# Side-chain choices in a nanobody against PuwD

Target, PuwD from Nostocales: MKAMISEQMVQKLVEPSNKKEIPSITEIQDWLIVHMAEMLDISPDEVDVTMLFAEYGLDSAMTVGMIGELEIWLGYSLDPTLVYDYSSIELLSQHIGSVLAANN

Starting nanobody, numbered sequentially along its chain: QLQLVESGGGLVQPGGSLRLSCEASGFTVSFSIVGWYRQAPGKQRELVAYIYGLDSTKYADSVKGRFTISRDNAKNTVYLQMNSLRPEDTAIYYCAKIDPVSGSGSADYWGKGTPVTVSS

This is the structural model for those sequences.
């Protein structure tokens, strides 16, 4: 039986009414890198995709804002609590990209 | 295969304007980080501006307020509107698909460049 966390992790993704092209895992990761760099006012090459979001010192407002912009860009609803289970750029991009690819 | 084709460069007087275009093929501009670099004779190539996501943009300090990057996702094309041009803007302008993982100032793919000369 899958853990409750797995069900929570996918509950906010909504398939669009007509099929559309979606970004790859790599494209999602690149977006997150540049967005993180701008939030932190650092160069994108200073962003470590394996570093935990908590280690960057992101507060709740920054995290919610990041997920909200990602939702609009992707065209899919995302649960902001995903960052607690997929707590780095690498983990989050892999999860979101894989779930979106599976739904197409 | 990935291609970036720049156009719109030319000779212009100080204070003038030019609009550069970059037609992309082989990748989707709206899923990518695409930008403009420039290289003046004897200088290193420098980032001018990039656009990504939902039209999020970044500019080099030297061009803020004068240059505007934009794109038309239906045409898979990125633009650089250059206003209030100065002689120090003289350079070959390159469109690039940027790979942020590869390090500062790195790009996966480059166009051939379009020359811009600002001179009286």
């Amino acid at each position: 039986m899958k853990a409750m966390i797995s069900e929570q992790m996918v509950q906010k993704l909504v398939e669009p009414s007509n099929k559309k092209e979606i970004p790859s895992i790599t494209e999602i990761q690149d977006w997150l890198i540049v967005h993180m760099a701008e939030m932190l006012d650092i160069s994108p090459d200073e962003v470590d995709v394996t570093m935990l979001f908590a280690e960057y010192g992101l507060d709740s407002a920054m995290t919610v804002g990041m997920i909200g912009e990602l939702e609009i860009w992707l065209g899919y609803s995302l649960d902001p609590t995903l960052v607690y289970d997929y707590s780095s750029i690498e983990l989050l991009s892999q999860h979101i990209g894989s779930v979106l690819a599976a739904n197409n | 295969q990935l291609q970036l084709v720049e156009s719109g460069g030319g000779l212009v007087q100080p204070g003038g304007s030019l609009r550069l275009s970059c037609e992309a093929s082989g990748f989707t501009v709206s899923f990518s980080i695409v930008g403009w670099y420039r290289q003046a004779p004897g200088k290193q190539r420098e980032l001018v501006a990039y656009i990504y996501g939902l039209d999020s943009t970044k500019y080099a300090d030297s061009v803020k307020g004068r240059f505007t990057i934009s794109r038309d996702n239906a045409k898979n094309t990125v633009y650089l509107q250059m206003n209030s041009l100065r002689p120090e803007d003289t350079a070959i302008y390159y469109c690039a698909k940027i790979d942020p993982v590869s390090g500062s100032g790195s790009a996966d793919y480059w166009g051939k460049g379009t020359p811009v000369t600002v001179s009286s």

All structures and outcomes here were computed predictions, and none was measured in a laboratory.

1. For this binder, valine in place of Phe31 in CDR1 was predicted to hinder binding severely. The phenylalanine ring had rested against the target's Glu21, Ile22, Pro23 and Glu27, whereas the mutant could not be placed reliably. Valine was probably too short to cover that patch, and Phe31 stayed.

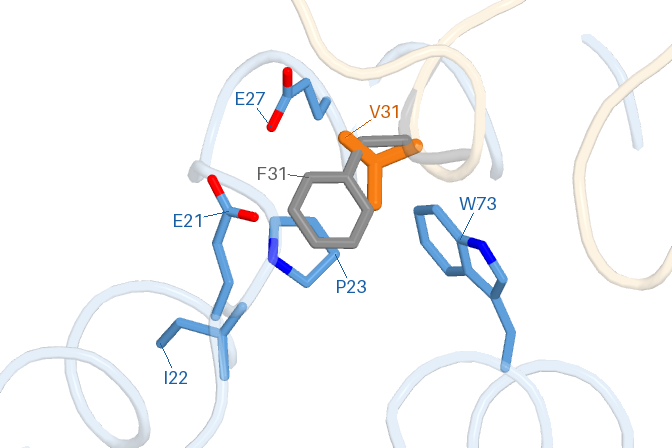
Valine (orange) in place of Phe31 (gray), overlaid on the earlier pose, with target residues Glu21, Ile22, Pro23, Glu27 and Trp73 (blue). These views use one predicted model apiece and draw its polar contacts as dashes; the text goes by what most predictions agree on, which may be fewer bonds.

2. This mutant carried asparagine in place of Leu54 in CDR2; predicted binding was greatly diminished relative to the start. Leucine had nestled against the target's Ile72 and Trp73, and no dependable arrangement emerged without it. A polar amide seemed a poor partner for those hydrophobic side chains, and Leu54 was kept.

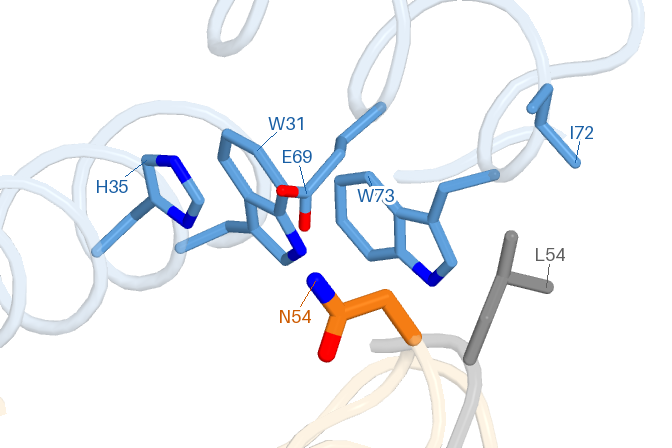
Asparagine in place of Leu54, overlaid on the earlier pose, near target residues Glu69, Ile72 and Trp73.

3. With methionine in place of Gly53 in CDR2, the modelled interaction was badly undermined. Glycine had only grazed the target's Trp31 and Trp73, and the mutant's position was uncertain. There may have been no room for a long side chain without shifting its neighbours. The starting design stood.

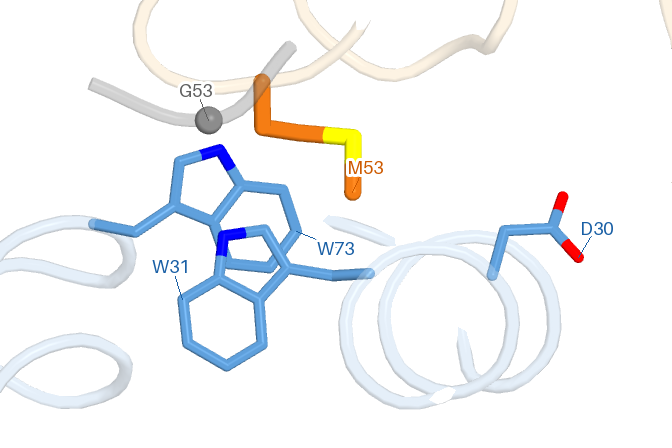
Methionine in place of Gly53, with target residues Asp30, Trp31 and Trp73.

4. With arginine in place of Phe31 and glycine in place of Tyr52, the prediction was that binding would be heavily compromised. The mutations removed the CDR1 ring lying on the target's Glu21, Ile22, Pro23 and Glu27, and the CDR2 ring lying on its Trp31, Val34 and His35. No trustworthy complex resulted, and the two effects could not be separated. Neither mutation was kept.

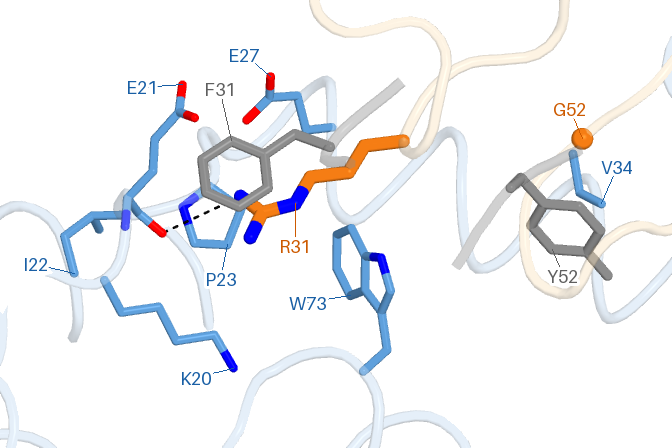
Arginine in place of Phe31 and glycine in place of Tyr52, with target residues including Ile22, Pro23, Glu27 and Val34.

5. Threonine in place of Ile33 in CDR1 was predicted to hinder binding greatly. Isoleucine had leaned on Asp30 and Val34 in a target helix, while the mutant had no clear placement. The smaller, more polar threonine presumably made a poorer hydrophobic partner for Val34, and Ile33 remained.

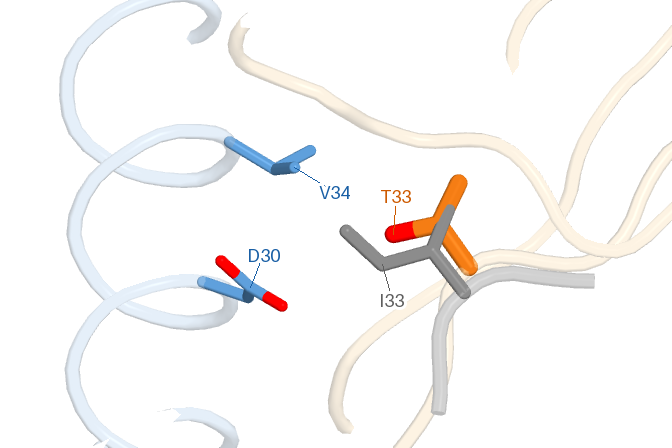
Threonine in place of Ile33, with target residues Asp30 and Val34.

6. This mutant carried arginine in place of Val101 in CDR3; predicted binding was enhanced. Valine had scarcely reached the target's Asp30 and Ile33. Arginine lay against the target's Gln29 and Ile33 and formed a hydrogen bond to Gln29, suggesting that a long side chain with a polar tip suited this helix. This became the best design so far.

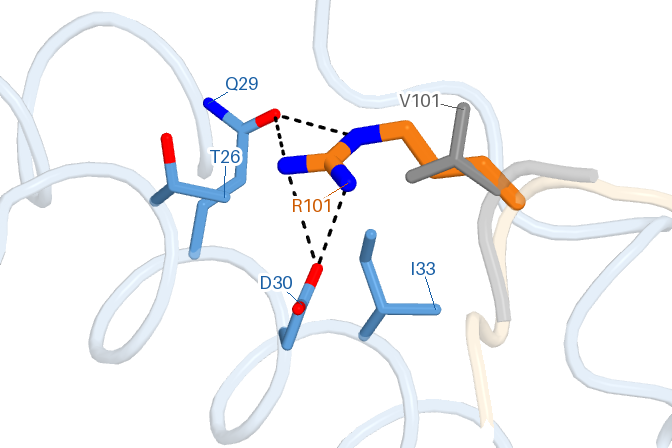
Arginine in place of Val101, with target residues Thr26, Gln29, Asp30 and Ile33.

7. With tyrosine in place of the binder's Phe31, the modelled interaction was severely undermined. Only a hydroxyl was added to the ring that had covered the target's Glu21, Ile22, Pro23 and Glu27, yet no reliable complex emerged. The site may have lacked space or a hydrogen-bonding partner for that group. Phe31 was retained.

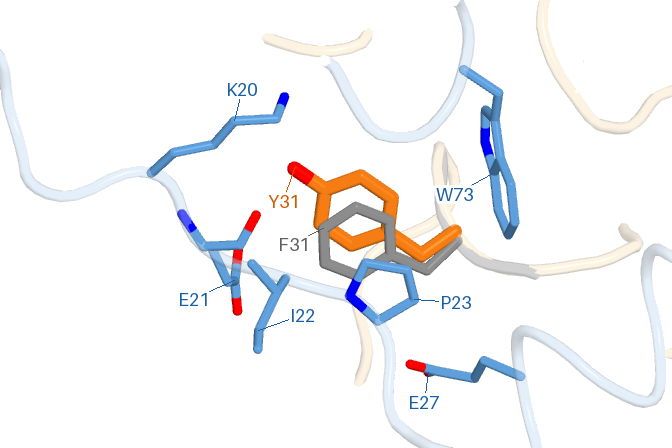
Tyrosine in place of Phe31, overlaid on the earlier pose, near target residues Glu21, Ile22, Pro23 and Glu27.

8. With proline in place of the binder's Arg101, binding was expected to be greatly compromised. Arginine had offered a hydrogen bond to the target's Gln29 and contact with its Ile33; the mutant could not be positioned with any certainty. Proline lacked that reach and, directly after the binder's Pro100, may also have distorted CDR3. Arg101 stayed.

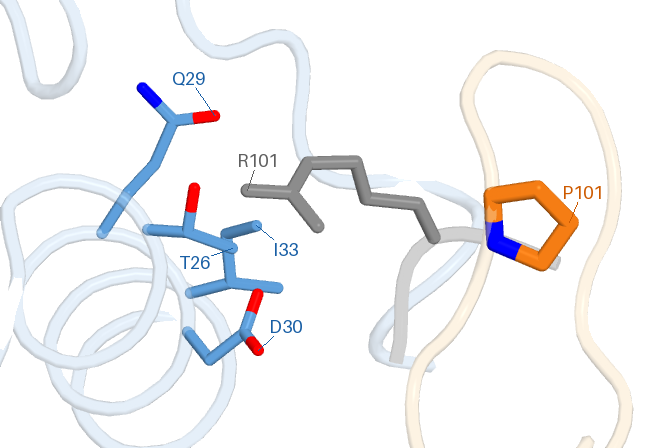
Proline in place of Arg101, overlaid on the earlier pose, near target residues Gln29, Asp30 and Ile33.

9. For this binder, tyrosine in place of Ser30 in CDR1 was predicted to help binding. Serine had held the target's Trp73 only through a hydrogen bond from its own backbone. Tyrosine kept that bond, added a hydrogen bond to the backbone of Trp73 and rested against the tryptophan, which the binder's Phe31 now touched too. A broad ring tipped with a hydroxyl seemed well matched to this spot, and Tyr30 joined Arg101 in the best design so far.

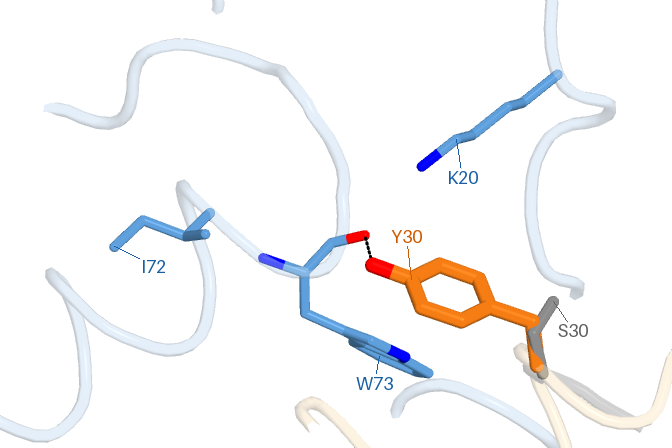
Tyrosine in place of Ser30, with target residues Lys20, Ile72 and Trp73.

10. This mutant carried valine in place of the binder's Tyr30; predicted binding was sharply diminished. The bond from the binder's backbone to the target's Trp73 survived, but the packing and the bond to the tryptophan's backbone vanished. The value of Tyr30 apparently lay in its side chain, and it was kept.

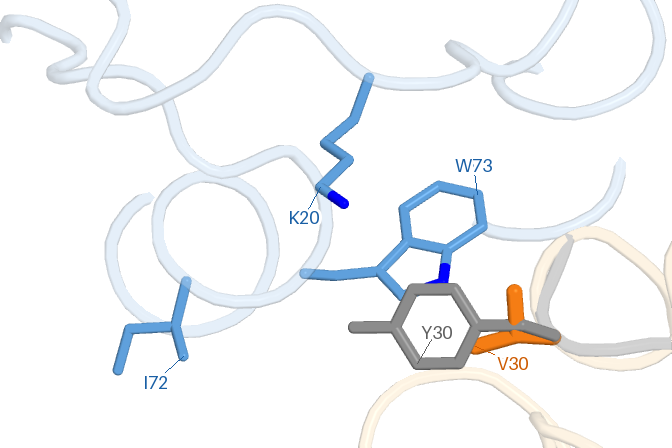
Valine in place of Tyr30, with target residues Lys20, Ile72 and Trp73.

11. With leucine in place of the binder's Gly53, the modelled interaction was badly undermined. Unlike glycine, leucine pressed against the target's Trp31, Val34 and His35. However, the binder's Ile33, Tyr50 and Tyr52 lost their respective contacts with the target's Asp30, Val34 and Trp31. As with methionine, bulk here probably disturbed the surrounding fit, and Gly53 remained.

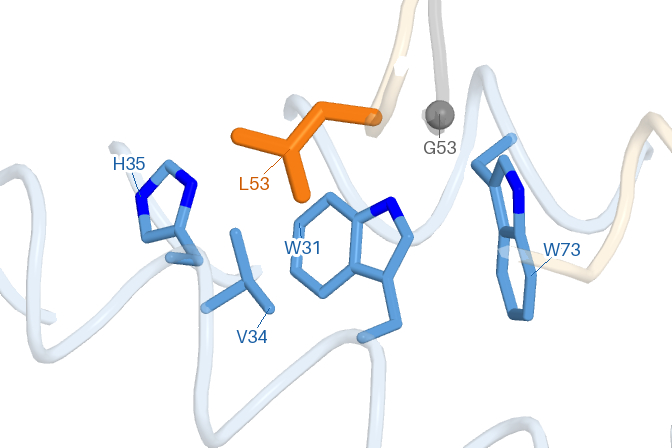
Leucine in place of Gly53, with target residues Trp31, Val34, His35 and Trp73.

12. Histidine in place of the binder's Ile33 was predicted to hinder binding severely. Where isoleucine had met the target's Asp30 and Val34, the mutant gave no dependable structure to inspect. Together with the threonine result, this suggested a preference for an aliphatic side chain over polar ones, whether small or large. Ile33 stayed.

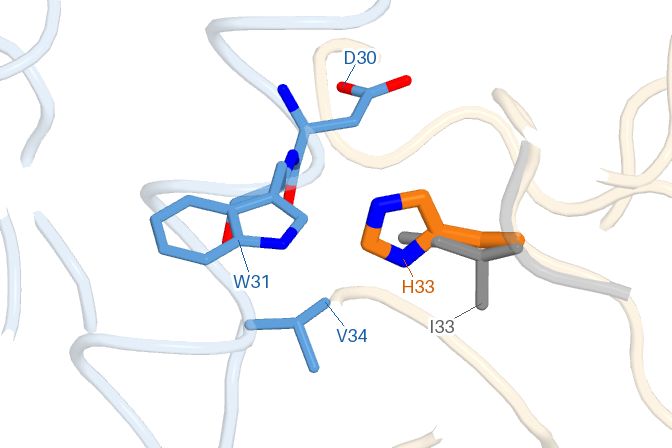
Histidine in place of Ile33, overlaid on the earlier pose, near target residues Asp30, Trp31 and Val34.

13. This mutant carried leucine in place of the binder's Tyr30; predicted binding was greatly diminished. Like valine, leucine kept only the bond from its backbone to the target's Trp73. A longer hydrophobic side chain apparently could not stand in for the flat ring and its hydroxyl, and the mutation was dropped.

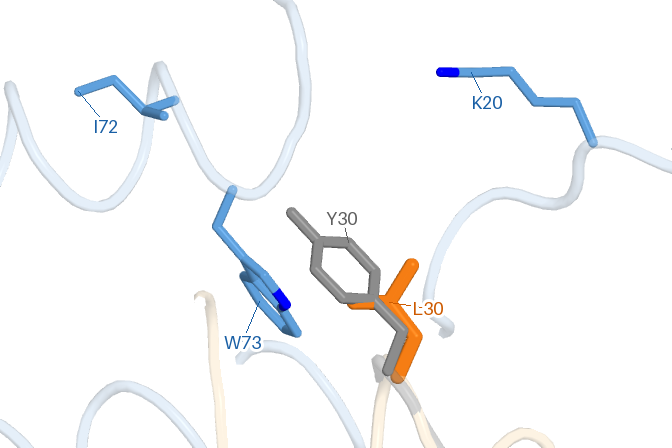
Leucine in place of Tyr30, with target residues Lys20, Ile72 and Trp73.

14. With asparagine in place of Ser32 in CDR1 and histidine in place of Tyr52 in CDR2, the modelled interaction was reinforced. Serine had merely brushed the target's Glu27, whereas asparagine lay against it and formed a hydrogen bond. Histidine kept the contact with the target's Val34 and the hydrogen bond to its Glu38 that tyrosine had by then made, but gave up packing against Trp31 and Glu38. Elsewhere, the binder's Ser56 gained a hydrogen bond to Glu38, while its Ile33 and Tyr50 parted from the target's Asp30 and Val34, respectively. The new bonds to glutamates may have outweighed the lost packing, although neither mutation could be credited alone. Both entered the best design so far.

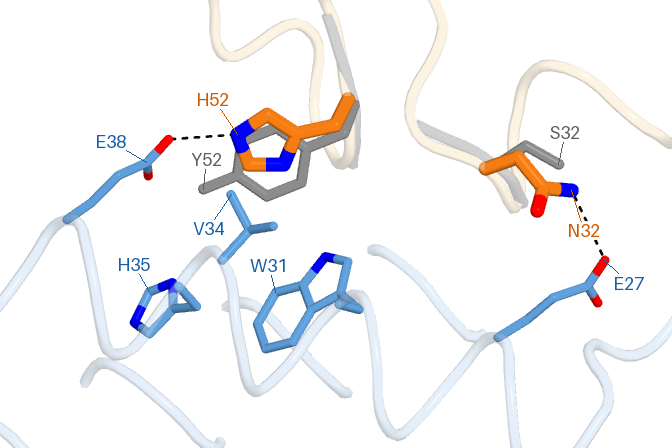
Asparagine in place of Ser32 and histidine in place of Tyr52, with target residues Glu27, Trp31, Val34, His35 and Glu38.

15. With leucine in place of Tyr30 in this updated binder, binding was expected to be heavily compromised. Again only the backbone's bond to the target's Trp73 persisted at this position, and the binder's Ser56 also lost its hydrogen bond to the target's Glu38. The newer mutations did not appear to make Tyr30 dispensable, and it was retained.

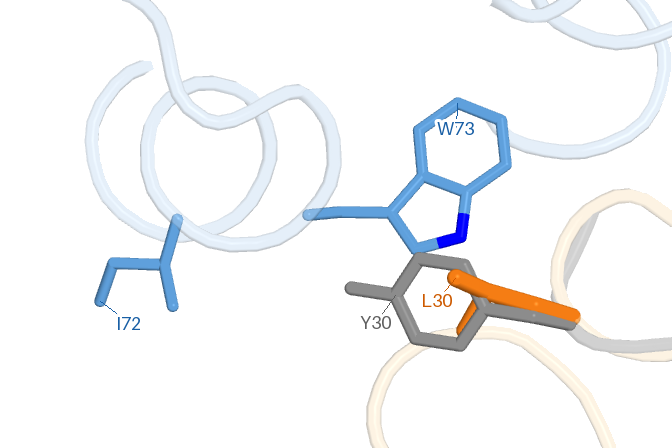
Leucine in place of Tyr30, with target residues Ile72 and Trp73.

16. For this binder, isoleucine in place of Phe31 was predicted to hinder binding greatly. Isoleucine still touched the target's Glu21, Pro23, Glu27 and Trp73, but missed Ile22. The binder's Asn32 stopped packing against Glu27 and its Ser56 lost the bond to the target's Glu38, although its Ile33 regained contact with the target's Asp30. The shape of the phenyl ring seemed to matter beyond hydrophobicity alone, and Phe31 was kept.

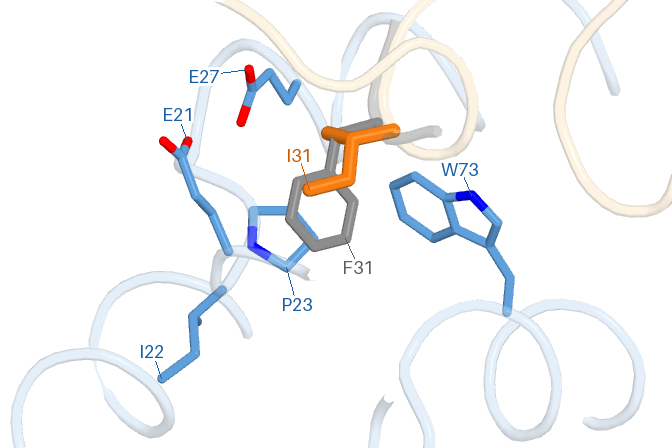
Isoleucine in place of Phe31, with target residues Glu21, Ile22, Pro23, Glu27 and Trp73.

The best design overall was mutant 14, which carried Tyr30, Asn32, His52 and Arg101 and was predicted to bind far better than the start, with a confidently modelled interface.

Its sequence: QLQLVESGGGLVQPGGSLRLSCEASGFTVYFNIVGWYRQAPGKQRELVAYIHGLDSTKYADSVKGRFTISRDNAKNTVYLQMNSLRPEDTAIYYCAKIDPRSGSGSADYWGKGTPVTVSS

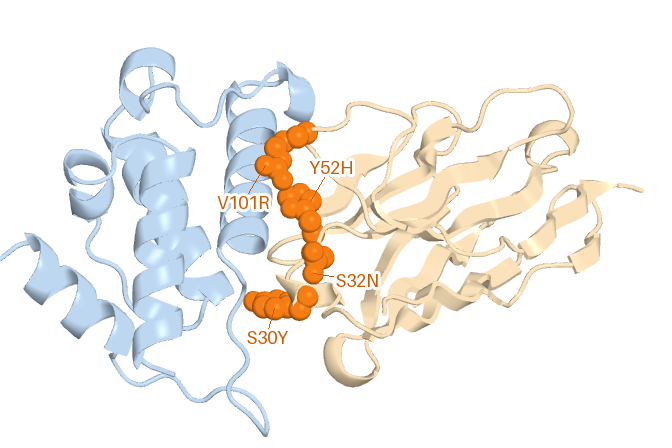
The whole final complex, with the target pale blue, the binder pale orange and the side chains that differ from the start as orange spheres.

Against PuwD, the predictions favored a binder with specific aromatic residues in CDR1: tyrosine at position 30 to pack and hydrogen-bond with the target's Trp73, and phenylalanine at 31 to span its Glu21 to Pro23 loop, Glu27 and Trp73. They favored aliphatic side chains at binder positions 33 and 54, the first facing the target's Val34 and the second its Ile72 and Trp73, with glycine at binder position 53. The binder's Pro100, never varied, lay against the target's Asp30, Ile33 and Val34.

Around this core, they favored hydrogen-bond donors facing the target's acidic surface. In the final model, the binder's Arg101 bonded to Gln29 and formed a salt bridge with Asp30, while its Asn32 and His52, tested only together, bonded to Glu27 and Glu38, respectively. The binder changes they disfavored were aliphatic residues at 30, every tested replacement for phenylalanine at 31, polar residues at 33 or 54, bulk at 53 and proline at 101.